A lone tryptophan sat among phenylalanines on a mostly helical face of the target, a DUF6922 domain-containing protein from Chloroflexota. This oily patch, with charged residues alongside it, was the site for a designed nanobody.

The target sequence: MDTHLPESAYKYFWDINPAELDVAAHPRYVIERLLEYGDFPELRWLFARFSREEIVGALKRSRTLTLRSANFWSQIFDVSHRQVKCLSKRFQQTQNRIWQR

The starting nanobody: QVQLVESGGGLVQAGGSLRLSCGASGTTLLFLYMGWYRQASGKQRELVASIMIGIGENYADSVKGRFTISRDNAKNTVYLQMNSLKPEDTAVYYCKAALRRRGGGYDYWGQGTQVTVSS

Modelled complex:
Amino acid sequence: MDTHLPESAYKYFWDINPAELDVAAHPRYVIERLLEYGDFPELRWLFARFSREEIVGALKRSRTLTLRSANFWSQIFDVSHRQVKCLSKRFQQTQNRIWQR
Amino acid sequence: QVQLVESGGGLVQAGGSLRLSCGASGTTLLFLYMGWYRQASGKQRELVASIMIGIGENYADSVKGRFTISRDNAKNTVYLQMNSLKPEDTAVYYCKAALRRRGGGYDYWGQGTQVTVSS
Repeated sequence: MDTHLPESAYKYFWDINPAELDVAAHPRYVIERLLEYGDFPELRWLFARFSREEIVGALKRSRTLTLRSANFWSQIFDVSHRQVKCLSKRFQQTQNRIWQR
Repeated sequence: QVQLVESGGGLVQAGGSLRLSCGASGTTLLFLYMGWYRQASGKQRELVASIMIGIGENYADSVKGRFTISRDNAKNTVYLQMNSLKPEDTAVYYCKAALRRRGGGYDYWGQGTQVTVSS
């Protein structure tokens, strides 16, 4: 079971040293980043490394995915928008108030 | 423009088989996701089967062992082999495909093909 990111993914992890990231210790962070930015090679690795349940769980709880990404993946995984935090009306209304200042 | 066209629907007796096809035009890009959905009269659209790069095949419990999804990447086509058909499988079957794009992707739907299973 991989504990390190594939090298092709390093470019998406600009805020850390990706070669030193322990994937098992930070699953949600890795999943969210690759759902947002990953291309086919990184997505193939992601889907092989994590279960559907882990990936869907990160999707549902994410506070950092863009609306476009959250909408795309919720449709792909057949997850109700009501179950996805980024897509809820209440969450979007709260975020709009914060950012409009 | 990407267009999806389903074919292969029709009337069949219970226990019979049908093979649905969904061809894509308007792109040479490989789809990340291709899937079959169905909508029976008066009901919500539901996933039947899907196939995704990196994961493989996924099936609704109601069709496992009876339906098989497959794809031909050279033809940008997805198939649904439906065996041991039941009256409960009667529905309009829709093809869905998704391209991966920066920050998400784009979904496309076909117009649907009717499958009717007589008892």

Structures were computed, as was every verdict on binding, and nothing was measured. Residues are numbered sequentially along each chain, without an antibody numbering scheme. Each candidate was made from the best design so far, called the parent sequence, and compared with it.

Met52Trp replaced a CDR2 methionine that rested against the target's Phe47, Ile76 and Phe77. The candidate ranked lower. It could not be placed reliably on the target, perhaps because a rigid indole was too bulky for a space that suited flexible methionine.

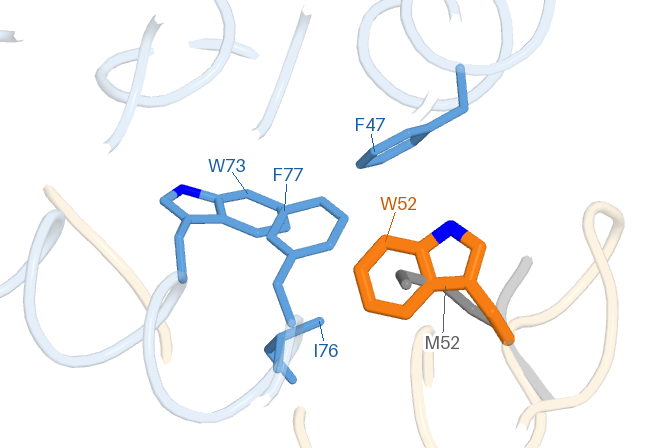
Met52Trp beside target Phe47, Trp73, Ile76 and Phe77, with the old side chain gray, the new one orange and target residues blue. Throughout, dashed lines are the polar contacts of just the one model drawn; the description keeps to bonds found in a majority of the models.

Leu30Ile and Leu32Gly came together in CDR1, where both leucines touched the target's Phe40 and Leu32 also reached its Phe72 and Trp73. The pair was predicted to diminish binding sharply. No dependable complex emerged. Stripping a leucine from the aromatic patch was a plausible cause, although neither swap was tested alone.

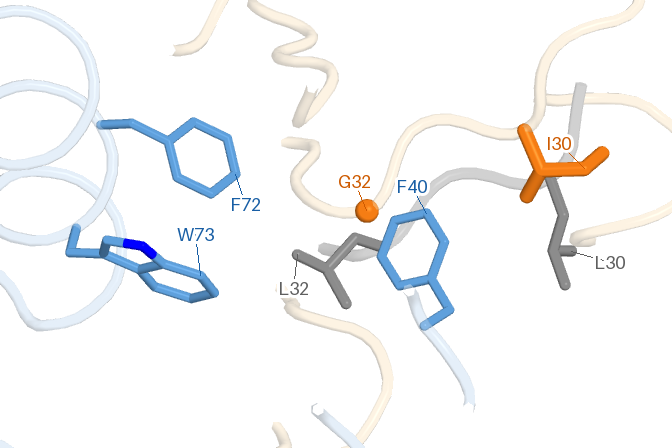
Leu30Ile and Leu32Gly with target Phe40, Phe72 and Trp73.

In CDR3, Arg100Gly was paired with Arg102Gln. Arg100 had hydrogen-bonded to the target backbone at Leu35 and Gly38 and leaned on Phe40 and Leu43, while Arg102 only grazed target Arg68. These swaps were expected to hurt. The binding geometry became uncertain, possibly for want of Arg100's anchoring bonds.

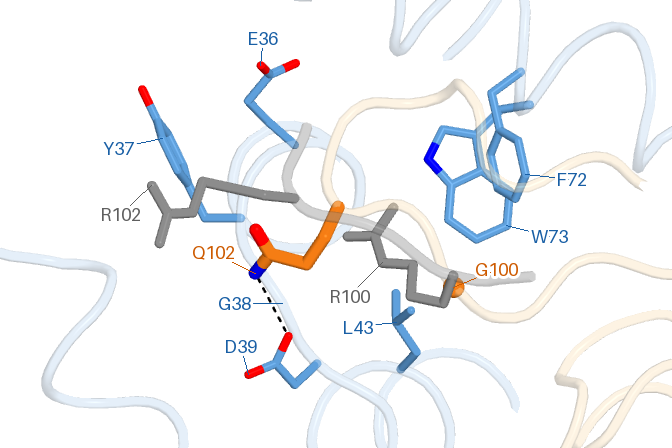
Arg100Gly and Arg102Gln near target Gly38, Asp39, Leu43 and Trp73.

Met52Tyr and Ile55Asp altered two CDR2 residues that shared the target's Phe47 and Phe77, with Met52 also meeting Ile76. The result was expected to be a weaker binder. Its contacts could not be assigned with confidence, but putting a charged aspartate against phenylalanines was probably costly.

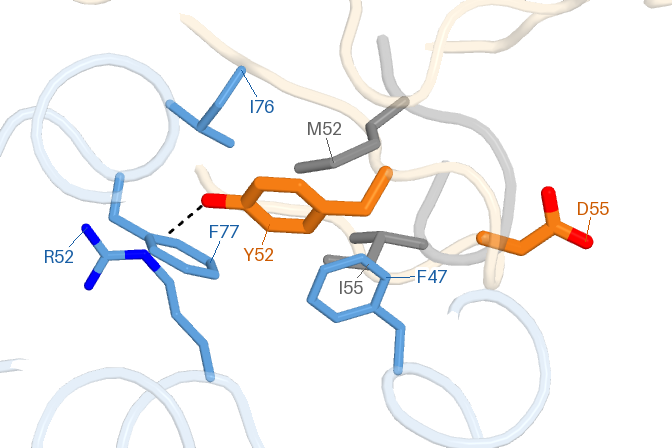
Met52Tyr and Ile55Asp with target Phe47, Arg52, Ile76 and Phe77.

Gly104Glu added a side chain where CDR3 had only brushed the target's Arg68, Ser69 and Phe72. It was predicted to boost binding greatly, and this candidate became the parent sequence. The glutamate formed a salt bridge with target Arg68, the likeliest source of the gain. Nearby, binder Arg100 traded its bond to target Gly38 for one to Ser69 and settled against Phe72 and Trp73, while binder Leu32 let go of target Phe40 and Phe72.

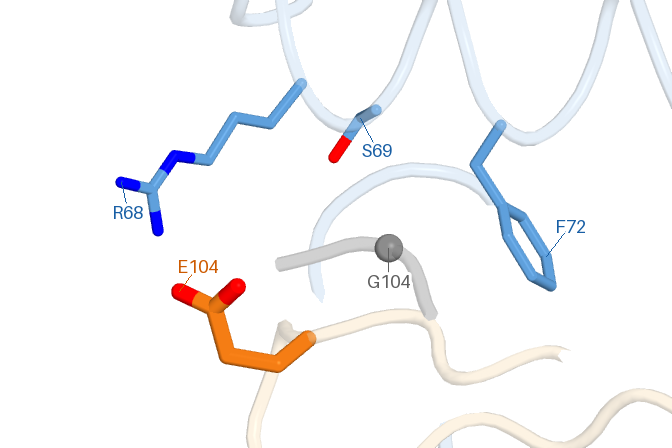
Gly104Glu with target Arg68, Ser69 and Phe72.

Gly54Tyr changed a CDR2 glycine that skimmed the target's Arg44, Phe47 and Ala48. It ranked far lower. The tyrosine hydrogen-bonded to Arg44 and lay against it and Phe47, while binder Ile53 lost its own contact with Arg44. The added contacts did not explain the drop, though the loop may have needed glycine's backbone freedom.

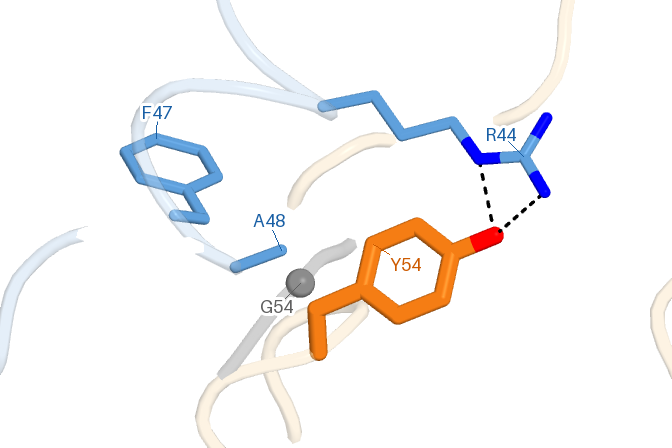
Gly54Tyr with target Arg44, Phe47 and Ala48.

Tyr33Ser shrank a CDR1 residue lying against the target's Ile76. The swap was predicted to be very damaging. Serine still reached Ile76, and binder Leu32 picked up target Phe40 and Leu43, but a small polar group presumably covered the isoleucine less well than a broad ring.

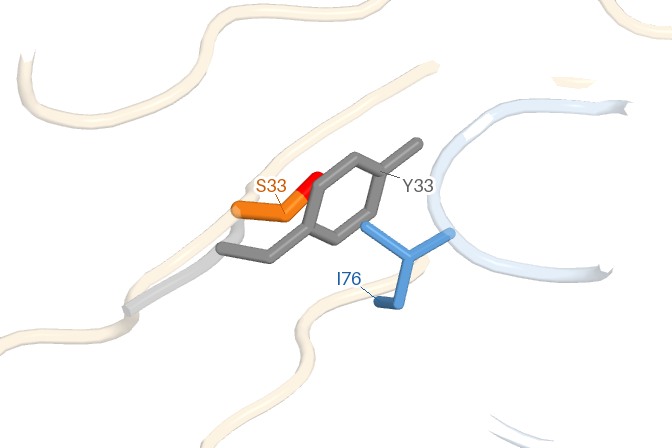
Tyr33Ser beside target Ile76.

Leu30Tyr and Gly105Ile enlarged a leucine that met target Phe40 and a glycine at the edge of target Phe72. Together they were expected to hurt badly. No trustworthy arrangement of the two proteins was found, and either larger side chain could have crowded the interface.

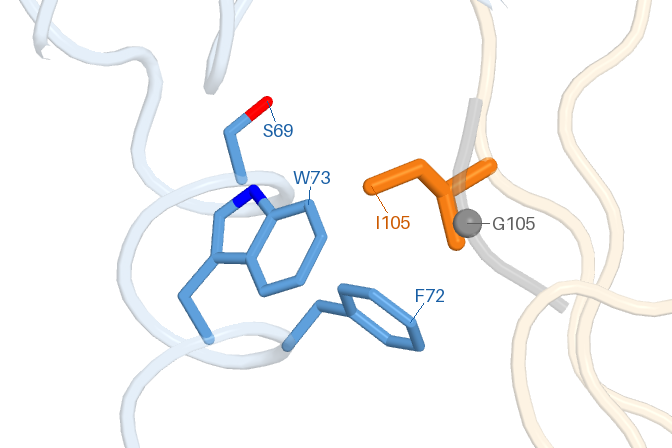
Gly105Ile with target Ser69, Phe72 and Trp73.

Ile53Val arrived with Arg101His. In the parent sequence, Ile53 touched the target's Phe40, Leu43, Arg44 and Phe47, and Arg101 made glancing contact with its Asp39. This candidate ranked higher, and both swaps were carried forward. Valine kept only Phe40 and Arg44, while histidine stayed at the fringe of Asp39. A smaller side chain may have fitted more comfortably, but the contacts gave no clear explanation, and neither swap could take sole credit.

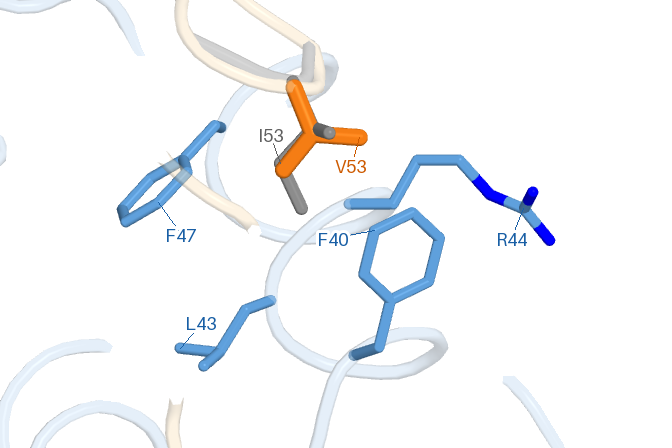
Ile53Val with target Phe40, Leu43, Arg44 and Phe47.

Gly105Pro stiffened CDR3 at the glycine bordering target Phe72. It was predicted to diminish binding. Proline nestled against target Arg68 and Phe72 and made a backbone hydrogen bond to Arg68, but binder Arg100 lost its hold on target Ser69 and Trp73. That disturbance may have outweighed the local gains.

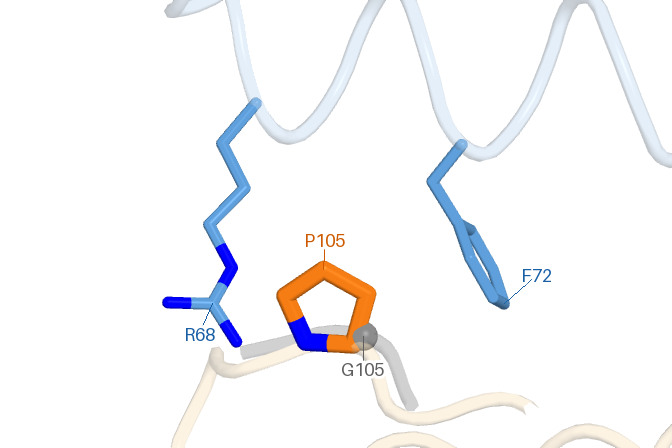
Gly105Pro with target Arg68 and Phe72.

Arg100Leu replaced the arginine that now hydrogen-bonded to target Ser69 and the backbone of Leu35 and Glu36, while lying along Leu43, Phe72 and Trp73. A much weaker binder was expected. Leucine retained only the Leu43 contact, suggesting that this position needed arginine's reach and polar tip as well as hydrophobic bulk.

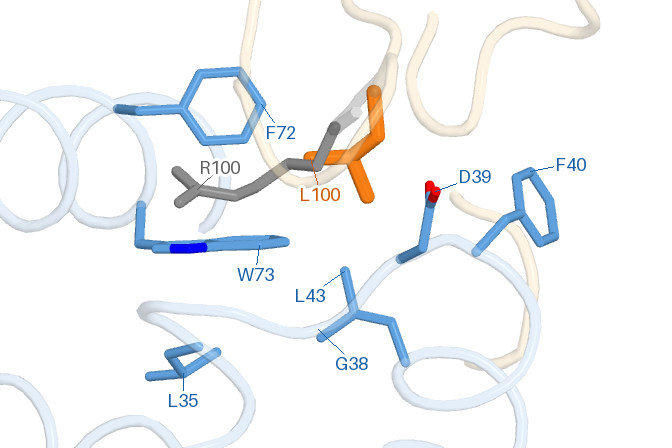
Arg100Leu with target Leu35, Leu43, Phe72 and Trp73.

Lys96Gly was combined with the reversal His101Arg, at positions that scarcely met target Gln75 and Asp39, respectively. The candidate ranked far below the parent sequence. Glycine made no lasting contact, arginine remained peripheral, and among other shifts binder Arg100 lost target Ser69 and Phe72. Lys96 may have supported the base of CDR3, though its effect was not isolated.

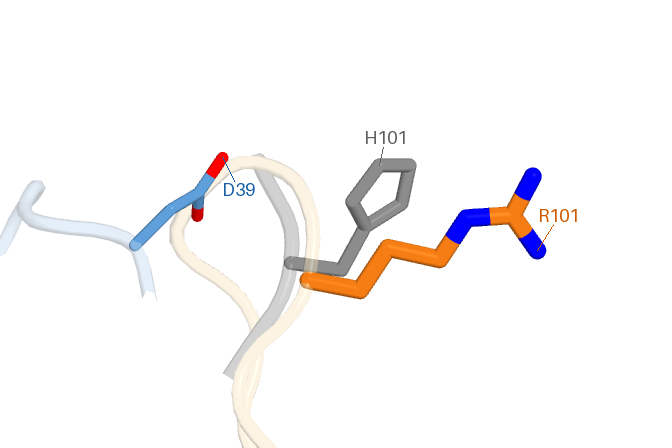
His101Arg beside target Asp39.

Ile55Thr and Gly103Thr placed threonines where isoleucine had covered target Phe47 and Phe77 and glycine had lightly touched target Glu36, Tyr37, Asp39 and Ser69. The combination was predicted to be highly damaging. With no reliable complex to inspect, lost hydrophobic cover and a cramped CDR3 turn both remained possible reasons.

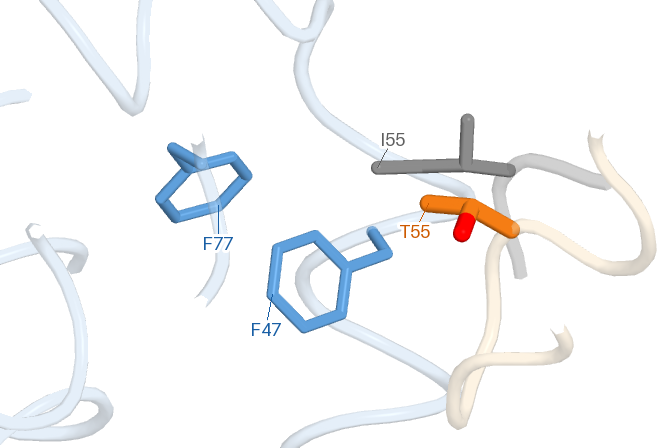
Ile55Thr with target Phe47 and Phe77.

Ile55Pro changed only the isoleucine on target Phe47 and Phe77. This was expected to hurt considerably. Proline left both rings for target Ala48, although binder Val53 reached Phe47. As with aspartate and threonine, the replacement probably could not cover the rings as isoleucine had.

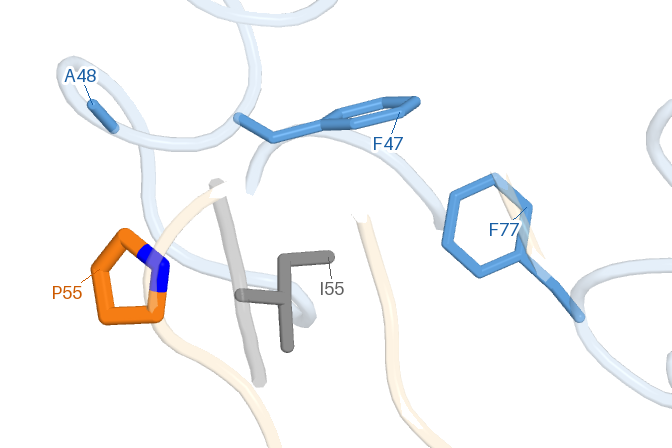
Ile55Pro with target Phe47, Ala48 and Phe77.

Phe31Val and Met52Tyr altered a phenylalanine that just reached target Phe40 and the methionine on target Phe47, Ile76 and Phe77. Predicted binding was greatly diminished. The nanobody's placement was uncertain, as in every candidate with an aromatic residue at position 52, which hinted at a poor fit there without clearing Phe31Val.

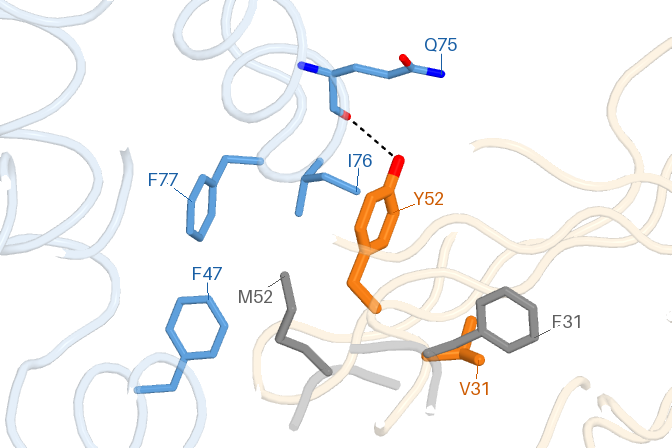
Phe31Val and Met52Tyr with target Phe47, Gln75, Ile76 and Phe77.

Arg102Lys and Asp107Pro changed an arginine whose backbone bonded to target Asp39 and an aspartate in faint contact with target Gln75. The pair ranked much lower. Lysine kept the backbone bond, proline met target Phe72, and binder Tyr37 and Lys96 gained hydrogen bonds to the target. However, binder Arg100 lost its bond to target Ser69. Proline may have distorted CDR3, but the contacts alone did not account for so large a fall.

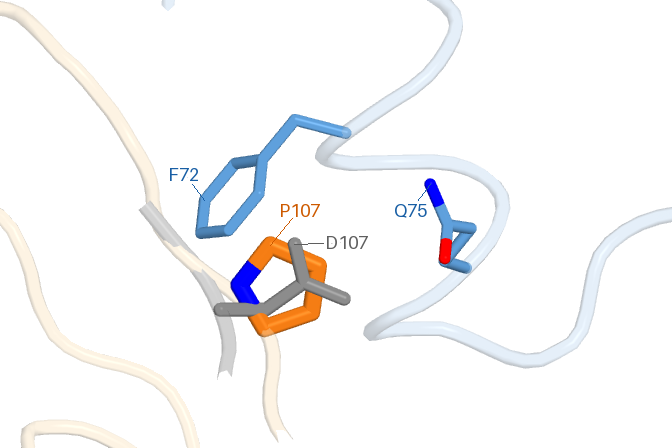
Asp107Pro with target Phe72 and Gln75.

The best design overall carried Ile53Val, Arg101His and Gly104Glu, and it was expected to be a far stronger binder than the starting nanobody.

Its sequence: QVQLVESGGGLVQAGGSLRLSCGASGTTLLFLYMGWYRQASGKQRELVASIMVGIGENYADSVKGRFTISRDNAKNTVYLQMNSLKPEDTAVYYCKAALRHRGEGYDYWGQGTQVTVSS

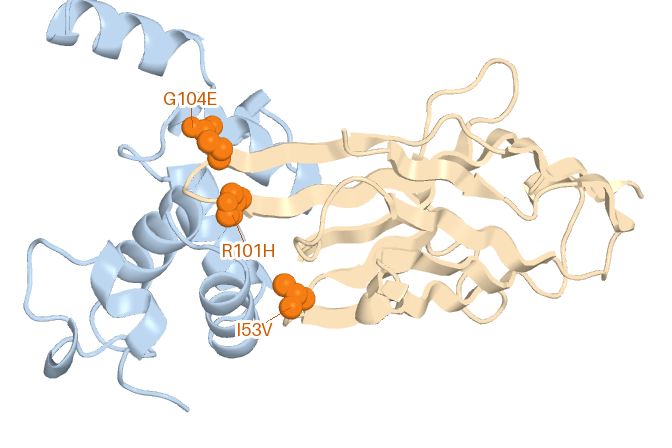
The whole final complex, with the target pale blue, the binder pale orange and side chains that differ from the start as orange spheres.

For this target, the predictions favored hydrophobic cover held in place by well-positioned charged residues. In CDR3, that meant a glutamate at 104 to pair with target Arg68, and an arginine at 100 to lie along target Phe72 and Trp73 while bonding to Ser69 and the nearby backbone. In CDR2, they favored nonaromatic, oily side chains: Met52 and Ile55 over target Phe47 and Phe77, and Val53, which was adopted together with His101, against target Phe40. In CDR1, Tyr33 supplied a ring for target Ile76, while Leu30 and Leu32 met target Phe40 and Trp73.

The predictions disfavored aromatic bulk at binder position 52, polar residues or proline at 55, and shortened side chains at 33 or 100. They also favored leaving the glycines at 54 and 105 alone, since replacements ranked lower even when they made new contacts with the target.